Substitutions in a minibinder against a bacterial transcriptional regulatory protein

The surface covered by the binder lay on the C-terminal part of a bacterial transcriptional regulatory protein. It comprised a hydrophobic helix face edged with arginines and a neighbouring patch of helices and loops bearing aromatic and basic side chains. All structures were computed, and every binding outcome came from a prediction about the interface, not a measurement.

Target sequence: MGADDYITKPFAFAELIARVRSILRRASSEKSNIIKIADLELDTVKHIVKRGDRIIELTAREFALLEYLMRNKGRVLTRTMIAEHIWDYHFDTGSNIIDVYVRRLRKKVDEGFSKKLIHTVRGVGYVIKEG

Starting binder, a helical minibinder of 94 residues: SYEEIKERAKRMPPIGLAWLVIGYFDDYLFAIEEDPNFKISEETADLIDSLTEELIKKLEAESKALGGKDKDIKELIYLFKQLRKQFREAYAAQ

Predicted complex (target, then binder):
Amino acid sequence: MGADDYITKPFAFAELIARVRSILRRASSEKSNIIKIADLELDTVKHIVKRGDRIIELTAREFALLEYLMRNKGRVLTRTMIAEHIWDYHFDTGSNIIDVYVRRLRKKVDEGFSKKLIHTVRGVGYVIKEG
Amino acid sequence: SYEEIKERAKRMPPIGLAWLVIGYFDDYLFAIEEDPNFKISEETADLIDSLTEELIKKLEAESKALGGKDKDIKELIYLFKQLRKQFREAYAAQ
Repeated sequence: MGADDYITKPFAFAELIARVRSILRRASSEKSNIIKIADLELDTVKHIVKRGDRIIELTAREFALLEYLMRNKGRVLTRTMIAEHIWDYHFDTGSNIIDVYVRRLRKKVDEGFSKKLIHTVRGVGYVIKEG
Repeated sequence: SYEEIKERAKRMPPIGLAWLVIGYFDDYLFAIEEDPNFKISEETADLIDSLTEELIKKLEAESKALGGKDKDIKELIYLFKQLRKQFREAYAAQ
């Protein structure tokens, strides 16, 4: 592989997004503001999420959902509350989008850990808590 | 509304607006990965394009204010221009 191959190869859309995130995390000059629940940490300035030693890669929507849950630790958030706070309905991808995003977030945050932080309260909504 | 989001964007610092815009691109990528037949509406595509344009203008202004010496800002300008170009091509082809 020559240097010219490297320069002329097209970037995949996902790779461009990832590169932007890397630069934005580095470019922040503000002090970090960390929200923490157990071993889960969310940096509101750098958009970095960690569970224990694991750095968790989230999309912007997943990050916003996690932040909203964490800022309301212990409170059950209904689907309506989550939708009104998080979602711009310009991306109407069908019903159950809240449940899909919670499932994806739960897989990234809780899978592989004995203590689960994100909980479903059947018929009501979702809550993040230590117990 | 679209207009409220656009007005908010004008008052945002460049890094904050960059996080917002990259979030919309993430949402788009998520949508097409979930449904290969997903088609983004004209209104939403226009919003994303307008926010990206505003961001590029802010980054260019900041780069100029710093004498063109900030490599990170210059790379962000390049990357967002590439994202905008690829997004426009994808929209036109849908």

Binder helices 2 and 4 lay against the target helix spanning Ala12 to Arg26. Helix 2 also reached target Arg61 and Tyr101, while the following loop and helix 3 met target Phe91. Each variant was made from the best design so far and compared with it.

The first variant combined A18Y and W19H in helix 2. Ala18 had touched target Leu24, and Trp19 had lain across target Arg21, Leu24, Arg25 and His47. In the prediction, this mutant looked like a step backward. Tyr18 still met Leu24, but His19 retained only His47, to which it formed a hydrogen bond. The smaller ring probably could not replace the broad indole surface, although neither substitution was tested alone.

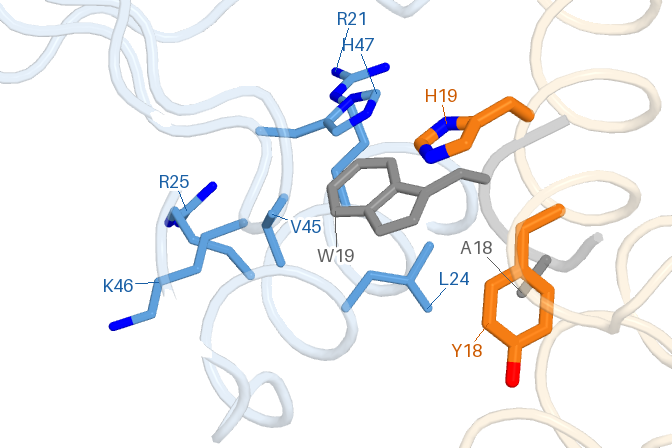
W19H and A18Y near target Arg21, Leu24, Arg25 and His47, with old side chains in gray, new ones in orange and target residues in blue. The close-ups each come from a single predicted structure, whose polar contacts are dashed; the text follows the consensus of the predictions, so the two can differ.

T44L replaced a helix 3 threonine that touched target Phe91 and hydrogen-bonded to the target His90 backbone, while Q86V replaced a helix 4 glutamine beside target Phe13. With these on the binder, predicted binding was flat, and the starting design was kept. Both new side chains held their aromatic partners, suggesting that the lost hydrogen bond was dispensable.

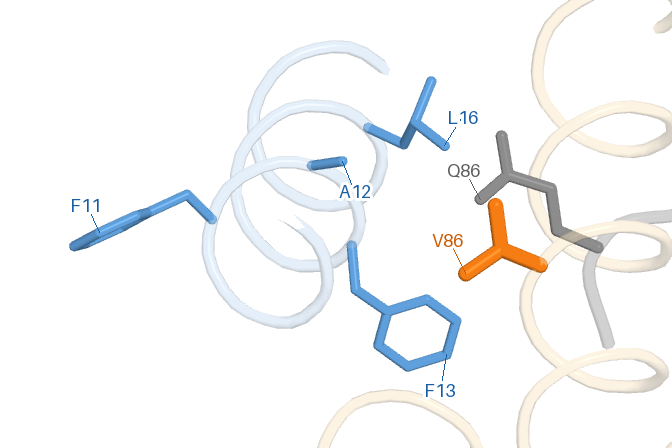
Q86V beside target Phe11, Ala12, Phe13 and Leu16.

I5L altered a helix 1 residue that only grazed target Asp88, and F30S removed a helix 2 ring resting on target Val100, Tyr101 and Arg104. Assessed against the target, the variant showed no change in predicted affinity and was set aside. Leu5 made no lasting contact. Ser30 hydrogen-bonded to Tyr101 and Arg104, which may have offset the lost packing.

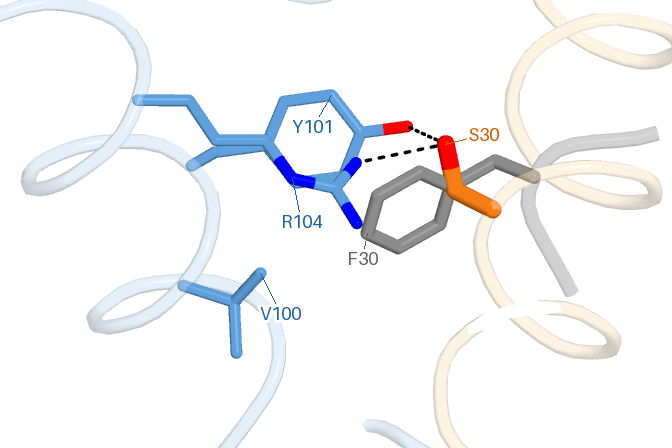
F30S beside target Val100, Tyr101 and Arg104.

D27L was paired with Q86A. Asp27 in helix 2 had formed a salt bridge with target Arg61 and touched target Phe91, and Gln86 had met target Phe13. The computed verdict was detrimental. The variant could not be placed reliably on the target, so its contacts were unknown. Loss of the charge pairing was one plausible cause.

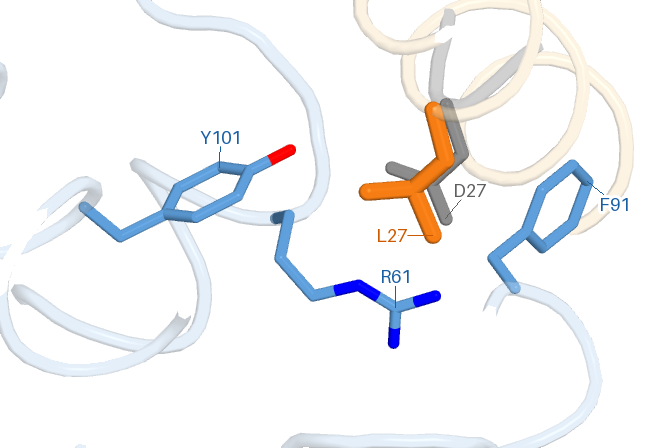
D27L laid onto the earlier design's pose, with target Arg61, Phe91 and Tyr101.

W19Y and T44Y put tyrosines in place of the tryptophan spanning target Arg21, Leu24, Arg25 and His47 and the threonine at target His90 and Phe91. With both in place, binding was expected to decrease. Tyr19 reached Leu24 and His47 but neither arginine, and Tyr44 kept only Phe91. As with histidine, a smaller ring at position 19 covered less of the target, which may explain the decline.

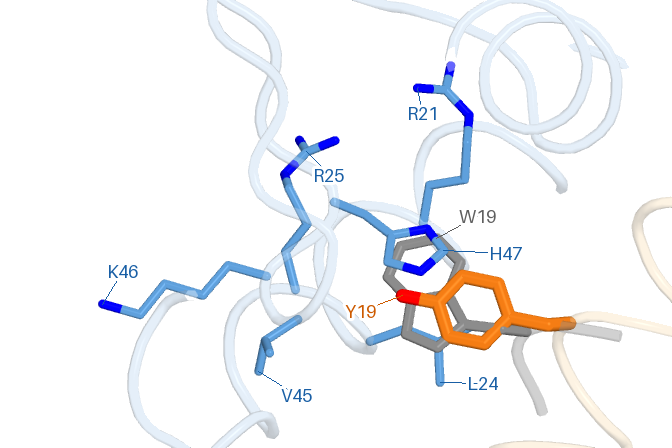
W19Y among target Arg21, Leu24, Arg25 and His47.

D27E lengthened the acid paired with target Arg61, and F38I replaced a loop phenylalanine lying against target Phe91. The modelled mutant appeared to be a setback. No dependable binding arrangement emerged. Because the charge was preserved, the result hinted that side-chain length mattered at position 27, though the loop substitution could also have contributed.

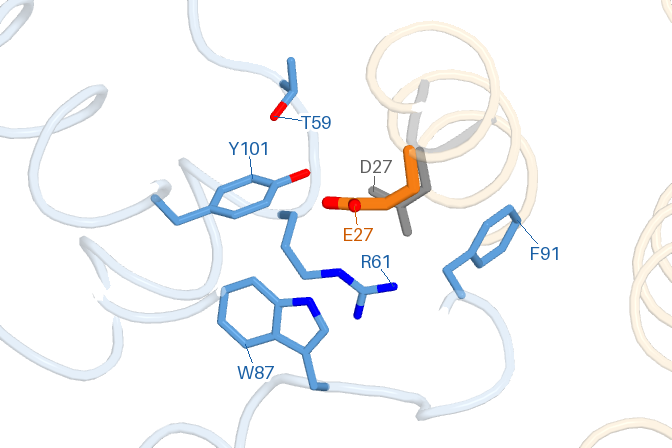
D27E laid onto the earlier design's pose, with target Arg61, Trp87, Phe91 and Tyr101.

Y2H and Y28Q exchanged two tyrosines, one in helix 1 against target His90 and one in helix 2 against target Phe13. With this pair on the binder, predicted binding went down. Its position on the target was uncertain, so no contacts could explain the loss or assign it to either site.

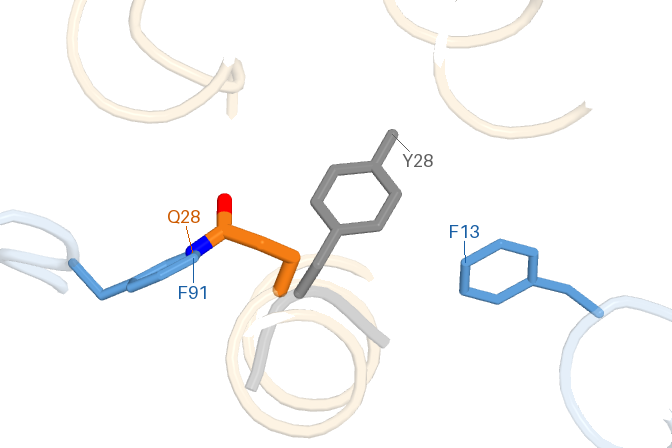
Y28Q laid onto the earlier design's pose, with target Phe13 and Phe91.

I15R and D26E both fell in helix 2. Ile15 had touched target Leu24, while Asp26 had touched target Thr59 and formed a salt bridge with target Arg21. The variant showed a gain in predicted affinity and became the best design so far, carrying both substitutions forward. Arg15 kept the Leu24 contact, hydrogen-bonded to that residue's backbone and reached target Ser28. Glu26 retained its partners while adding target Ile17 and a hydrogen bond to the target Ala60 backbone. The longer side chains apparently brought backbone groups within reach, although their contributions could not be separated.

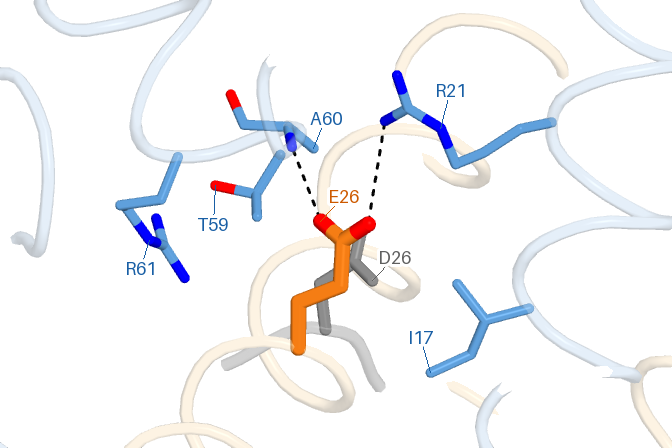
D26E among target Ile17, Arg21, Thr59, Ala60 and Arg61.

I40L changed a loop residue on target Phe91, and Q82L changed a helix 4 residue on target Leu16. The prediction judged the pair inconsequential, and it was not retained. Each leucine kept the same partner, so the added hydrophobicity at position 82 seemed to offer little.

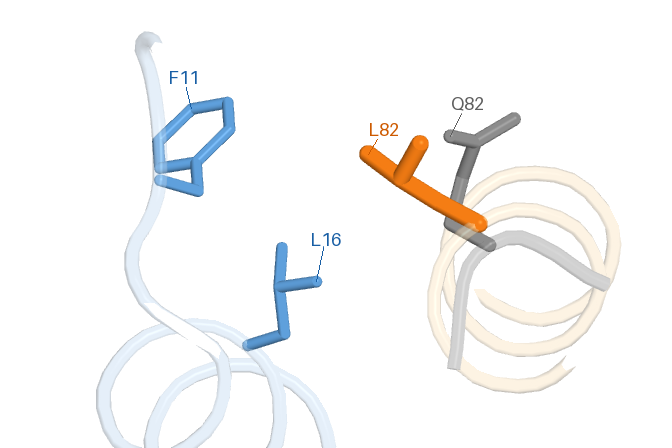
Q82L beside target Phe11 and Leu16.

D27N neutralized the aspartate that now engaged target Arg61, Phe91 and Tyr101, while L76A shortened a helix 4 leucine seated on target Val20, Ile23 and Leu24. Binding was expected to fall sharply relative to the best design so far. The model gave no trustworthy placement. Losing a salt bridge, leaving a gap over the hydrophobic helix face, or both could account for this.

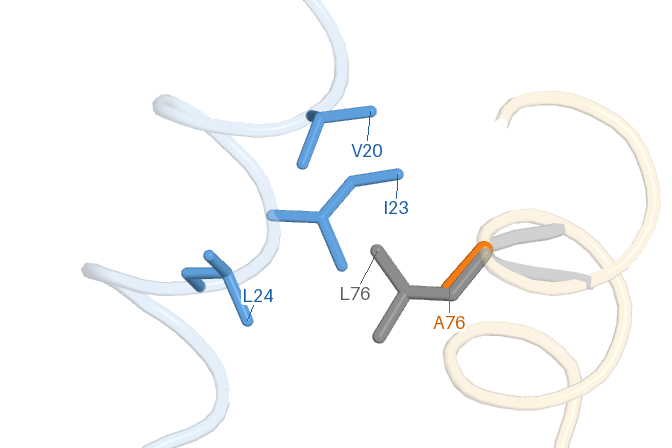
L76A laid onto the earlier design's pose, with target Val20, Ile23 and Leu24.

I22N and F30L altered helix 2, where Ile22 had covered target Ile17 and Val20, and Phe30 had covered target Ile97, Val100, Tyr101 and Arg104. This mutant looked weaker in the prediction. Asn22 kept both partners and hydrogen-bonded to the Ile17 backbone, whereas Leu30 lost Ile97 and Val100. Binder Glu26 also traded its hydrogen bond to target Ala60 for one to target Thr59. Since serine had been tolerated at position 30, a polar amide on a hydrophobic surface at position 22 was the likelier cost.

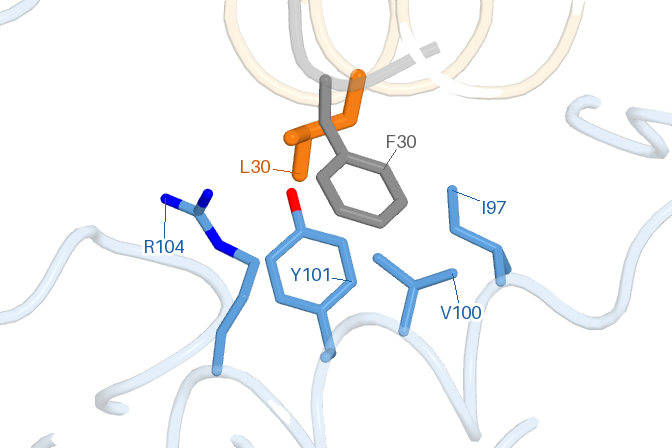
F30L beside target Ile97, Val100, Tyr101 and Arg104.

A18Y, at the alanine facing target Leu24, was next combined with F38M, at a loop residue then only brushing target Phe91, Asp92 and Thr93. Computed binding stayed level, and neither substitution was adopted. Tyr18 remained on Leu24 and Met38 had no persistent partner. Binder Arg15 gained a salt bridge with target Glu30, while helix 2 lost some packing on target Ile17 and Arg25. The tolerance of Tyr18 here pointed to W19H as the likelier problem in the first variant.

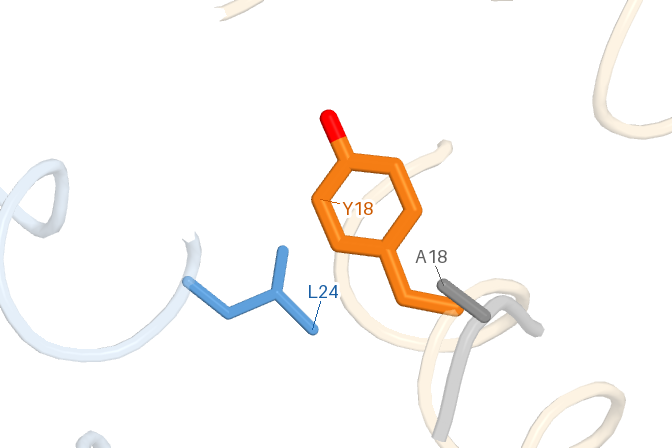
A18Y beside target Leu24.

L47M changed a helix 3 residue with no stable target contact, and L83D put an acid where a helix 4 leucine had touched target Phe13 and Leu16. Against the target, modelled affinity was essentially unchanged, and the variant was not kept. Met47 reached target Tyr89, while Asp83 held only Phe13. The new contact may have balanced the lost one, or position 83 may have been exposed enough to accept a charge.

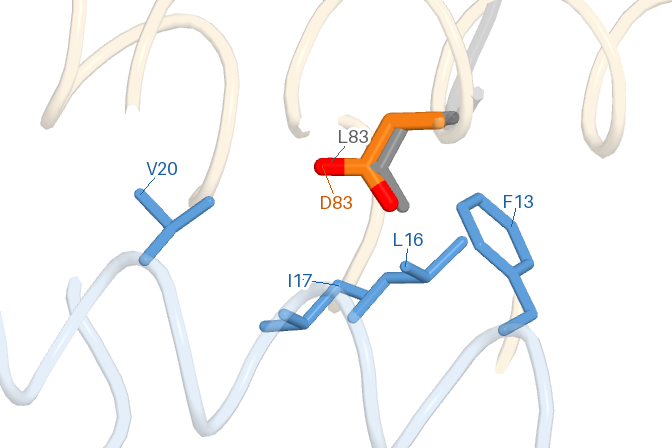
L83D near target Phe13, Leu16, Ile17 and Val20.

G23W and Q86F introduced large rings at a helix 2 glycine lying just within reach of target Ala60 and Arg61 and at the glutamine on target Phe13. The predicted effect was detrimental. Trp23 contacted target Ala60, Arg61 and Ile86, and Phe86 spread over target Ala12, Phe13 and Leu16. These added contacts did not explain the loss, though crowding where glycine had allowed a close approach was possible.

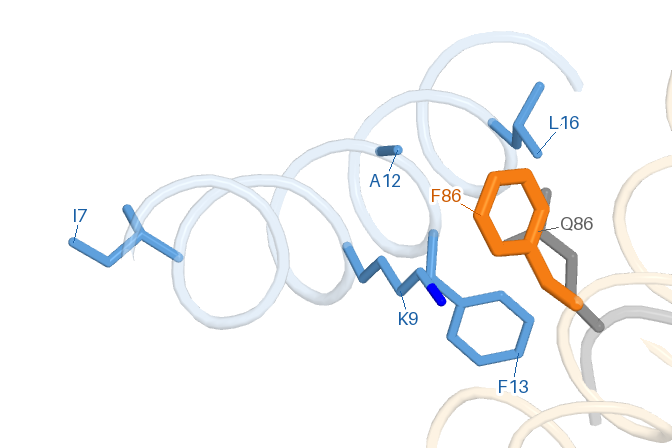
Q86F near target Ala12, Phe13 and Leu16.

E26M removed the glutamate that bridged to target Arg21, hydrogen-bonded to the target Ala60 backbone and touched target Ile17 and Thr59. Alongside it, Y28W enlarged a ring in marginal contact with target Phe13 and Phe91. Once both were included, binding was expected to decrease. Trp28 rested on Phe13, and Met26 lay against Ile17, Arg21 and Thr59 without either polar interaction. Filling this space was probably not enough without a carboxylate.

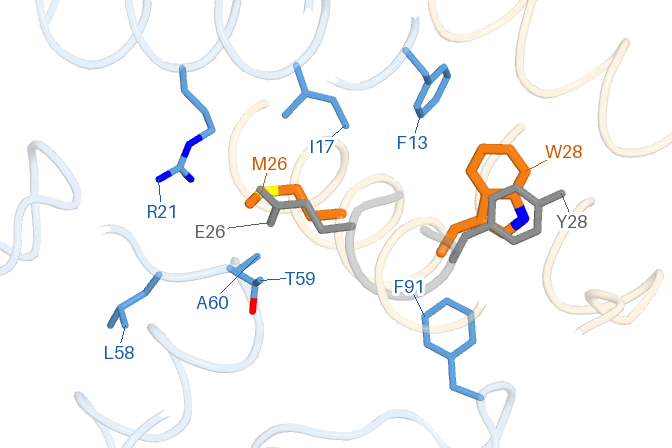
E26M and Y28W with target Phe13, Ile17, Arg21, Thr59, Ala60 and Phe91.

I22L and T44L placed leucines at the isoleucine over target Ile17 and Val20 and the threonine on target Phe91. In the prediction the mutant looked neither better nor worse, and it was set aside. Those contacts persisted, and Leu22 also reached target Arg21. This fitted a preference at position 22 for hydrophobic character more than for one exact shape.

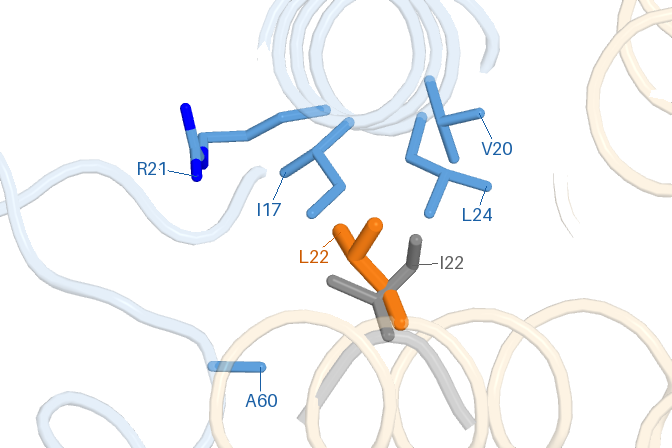
I22L among target Ile17, Val20, Arg21 and Leu24.

L29D introduced an acid at a helix 2 leucine touching target Phe13, Ala14 and Ile17, and F80L shrank a helix 4 residue on target Val20. With these on the binder, predicted binding rose markedly, and the variant became the best design so far. Asp29 kept only Phe13, and Leu80 scarcely reached Val20. Elsewhere, binder Trp19 and Glu26 gained packing on target Ala60, and Glu26 added a hydrogen bond to the target Arg61 backbone, although some other contacts lapsed. The smaller side chains may have let helix 2 settle differently, but the local contacts did not explain the gain, and neither substitution could be credited alone.

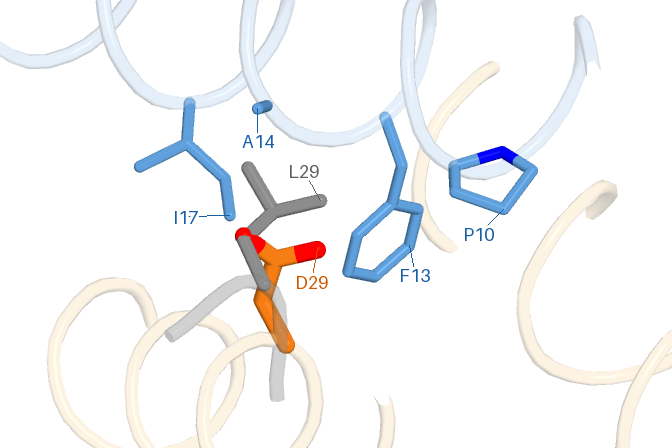
L29D near target Pro10, Phe13, Ala14 and Ile17.

I40M altered the loop contact with target Phe91, and L76N replaced the leucine on target Val20 and Leu24. The variant showed a large loss in computed affinity. Met40 kept Phe91, but Asn76 touched only target Ile23, and binder Glu75 lost its salt bridge with target Arg19. Together with the earlier L76A variant, this suggested that position 76 needed a substantial hydrophobic side chain.

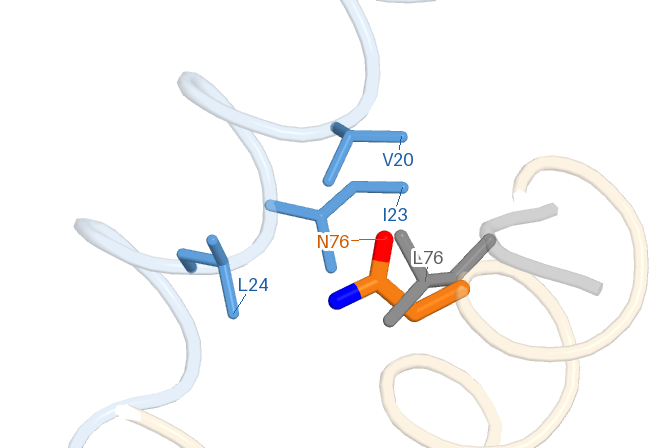
L76N beside target Val20, Ile23 and Leu24.

F25Y and F38Y added hydroxyls to a helix 2 ring on target Phe13 and Ile17 and to the loop ring on target Phe91. The predicted verdict was strongly detrimental. Tyr25 kept its partners, but Tyr38 no longer held the target, and binder Trp19 and Phe30 lost target Ala60 and Thr93, respectively. Burying a hydroxyl against hydrophobic residues may have been costly, though the contact changes seemed modest for so large a drop.

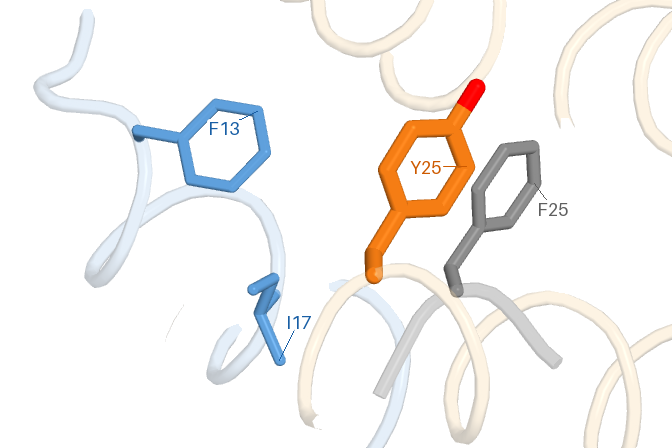
F25Y beside target Phe13 and Ile17.

The best design overall carried I15R, D26E, L29D and F80L. It was predicted to bind far better than the starting design, with a confidently modelled interface.

Final sequence: SYEEIKERAKRMPPRGLAWLVIGYFEDYDFAIEEDPNFKISEETADLIDSLTEELIKKLEAESKALGGKDKDIKELIYLLKQLRKQFREAYAAQ

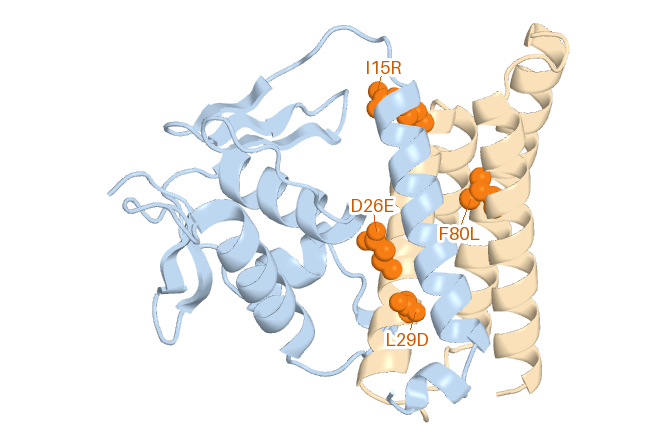
The whole final complex, with the target in pale blue, the binder in pale orange and side chains that differ from the start as orange spheres.

Because substitutions came in pairs, the preferences at single positions remained inferences. The predictions favored hydrophobic cover for the target helix from Phe13 to Leu24, supplied by a broad tryptophan at binder position 19, isoleucine or leucine at 22, phenylalanine at 25 and leucine at 76. Beside this core they favored acids of particular lengths: glutamate at 26, reaching target Arg21 and the backbone of target Ala60 and Arg61, and aspartate at 27, pairing with Arg61. Binder Arg15 was favored in company with Glu26, as was the combination of Asp29 and Leu80.

Binder positions 18, 30, 38, 40, 44, 82, 83 and 86 each accepted at least one replacement, without predicted benefit. The predictions went against variants that shrank Trp19, replaced Asp27 or Tyr28, removed the charge at 26, made position 22 polar or made position 76 small or polar. They also disfavored large rings added together at 23 and 86, and hydroxyls added together at 25 and 38.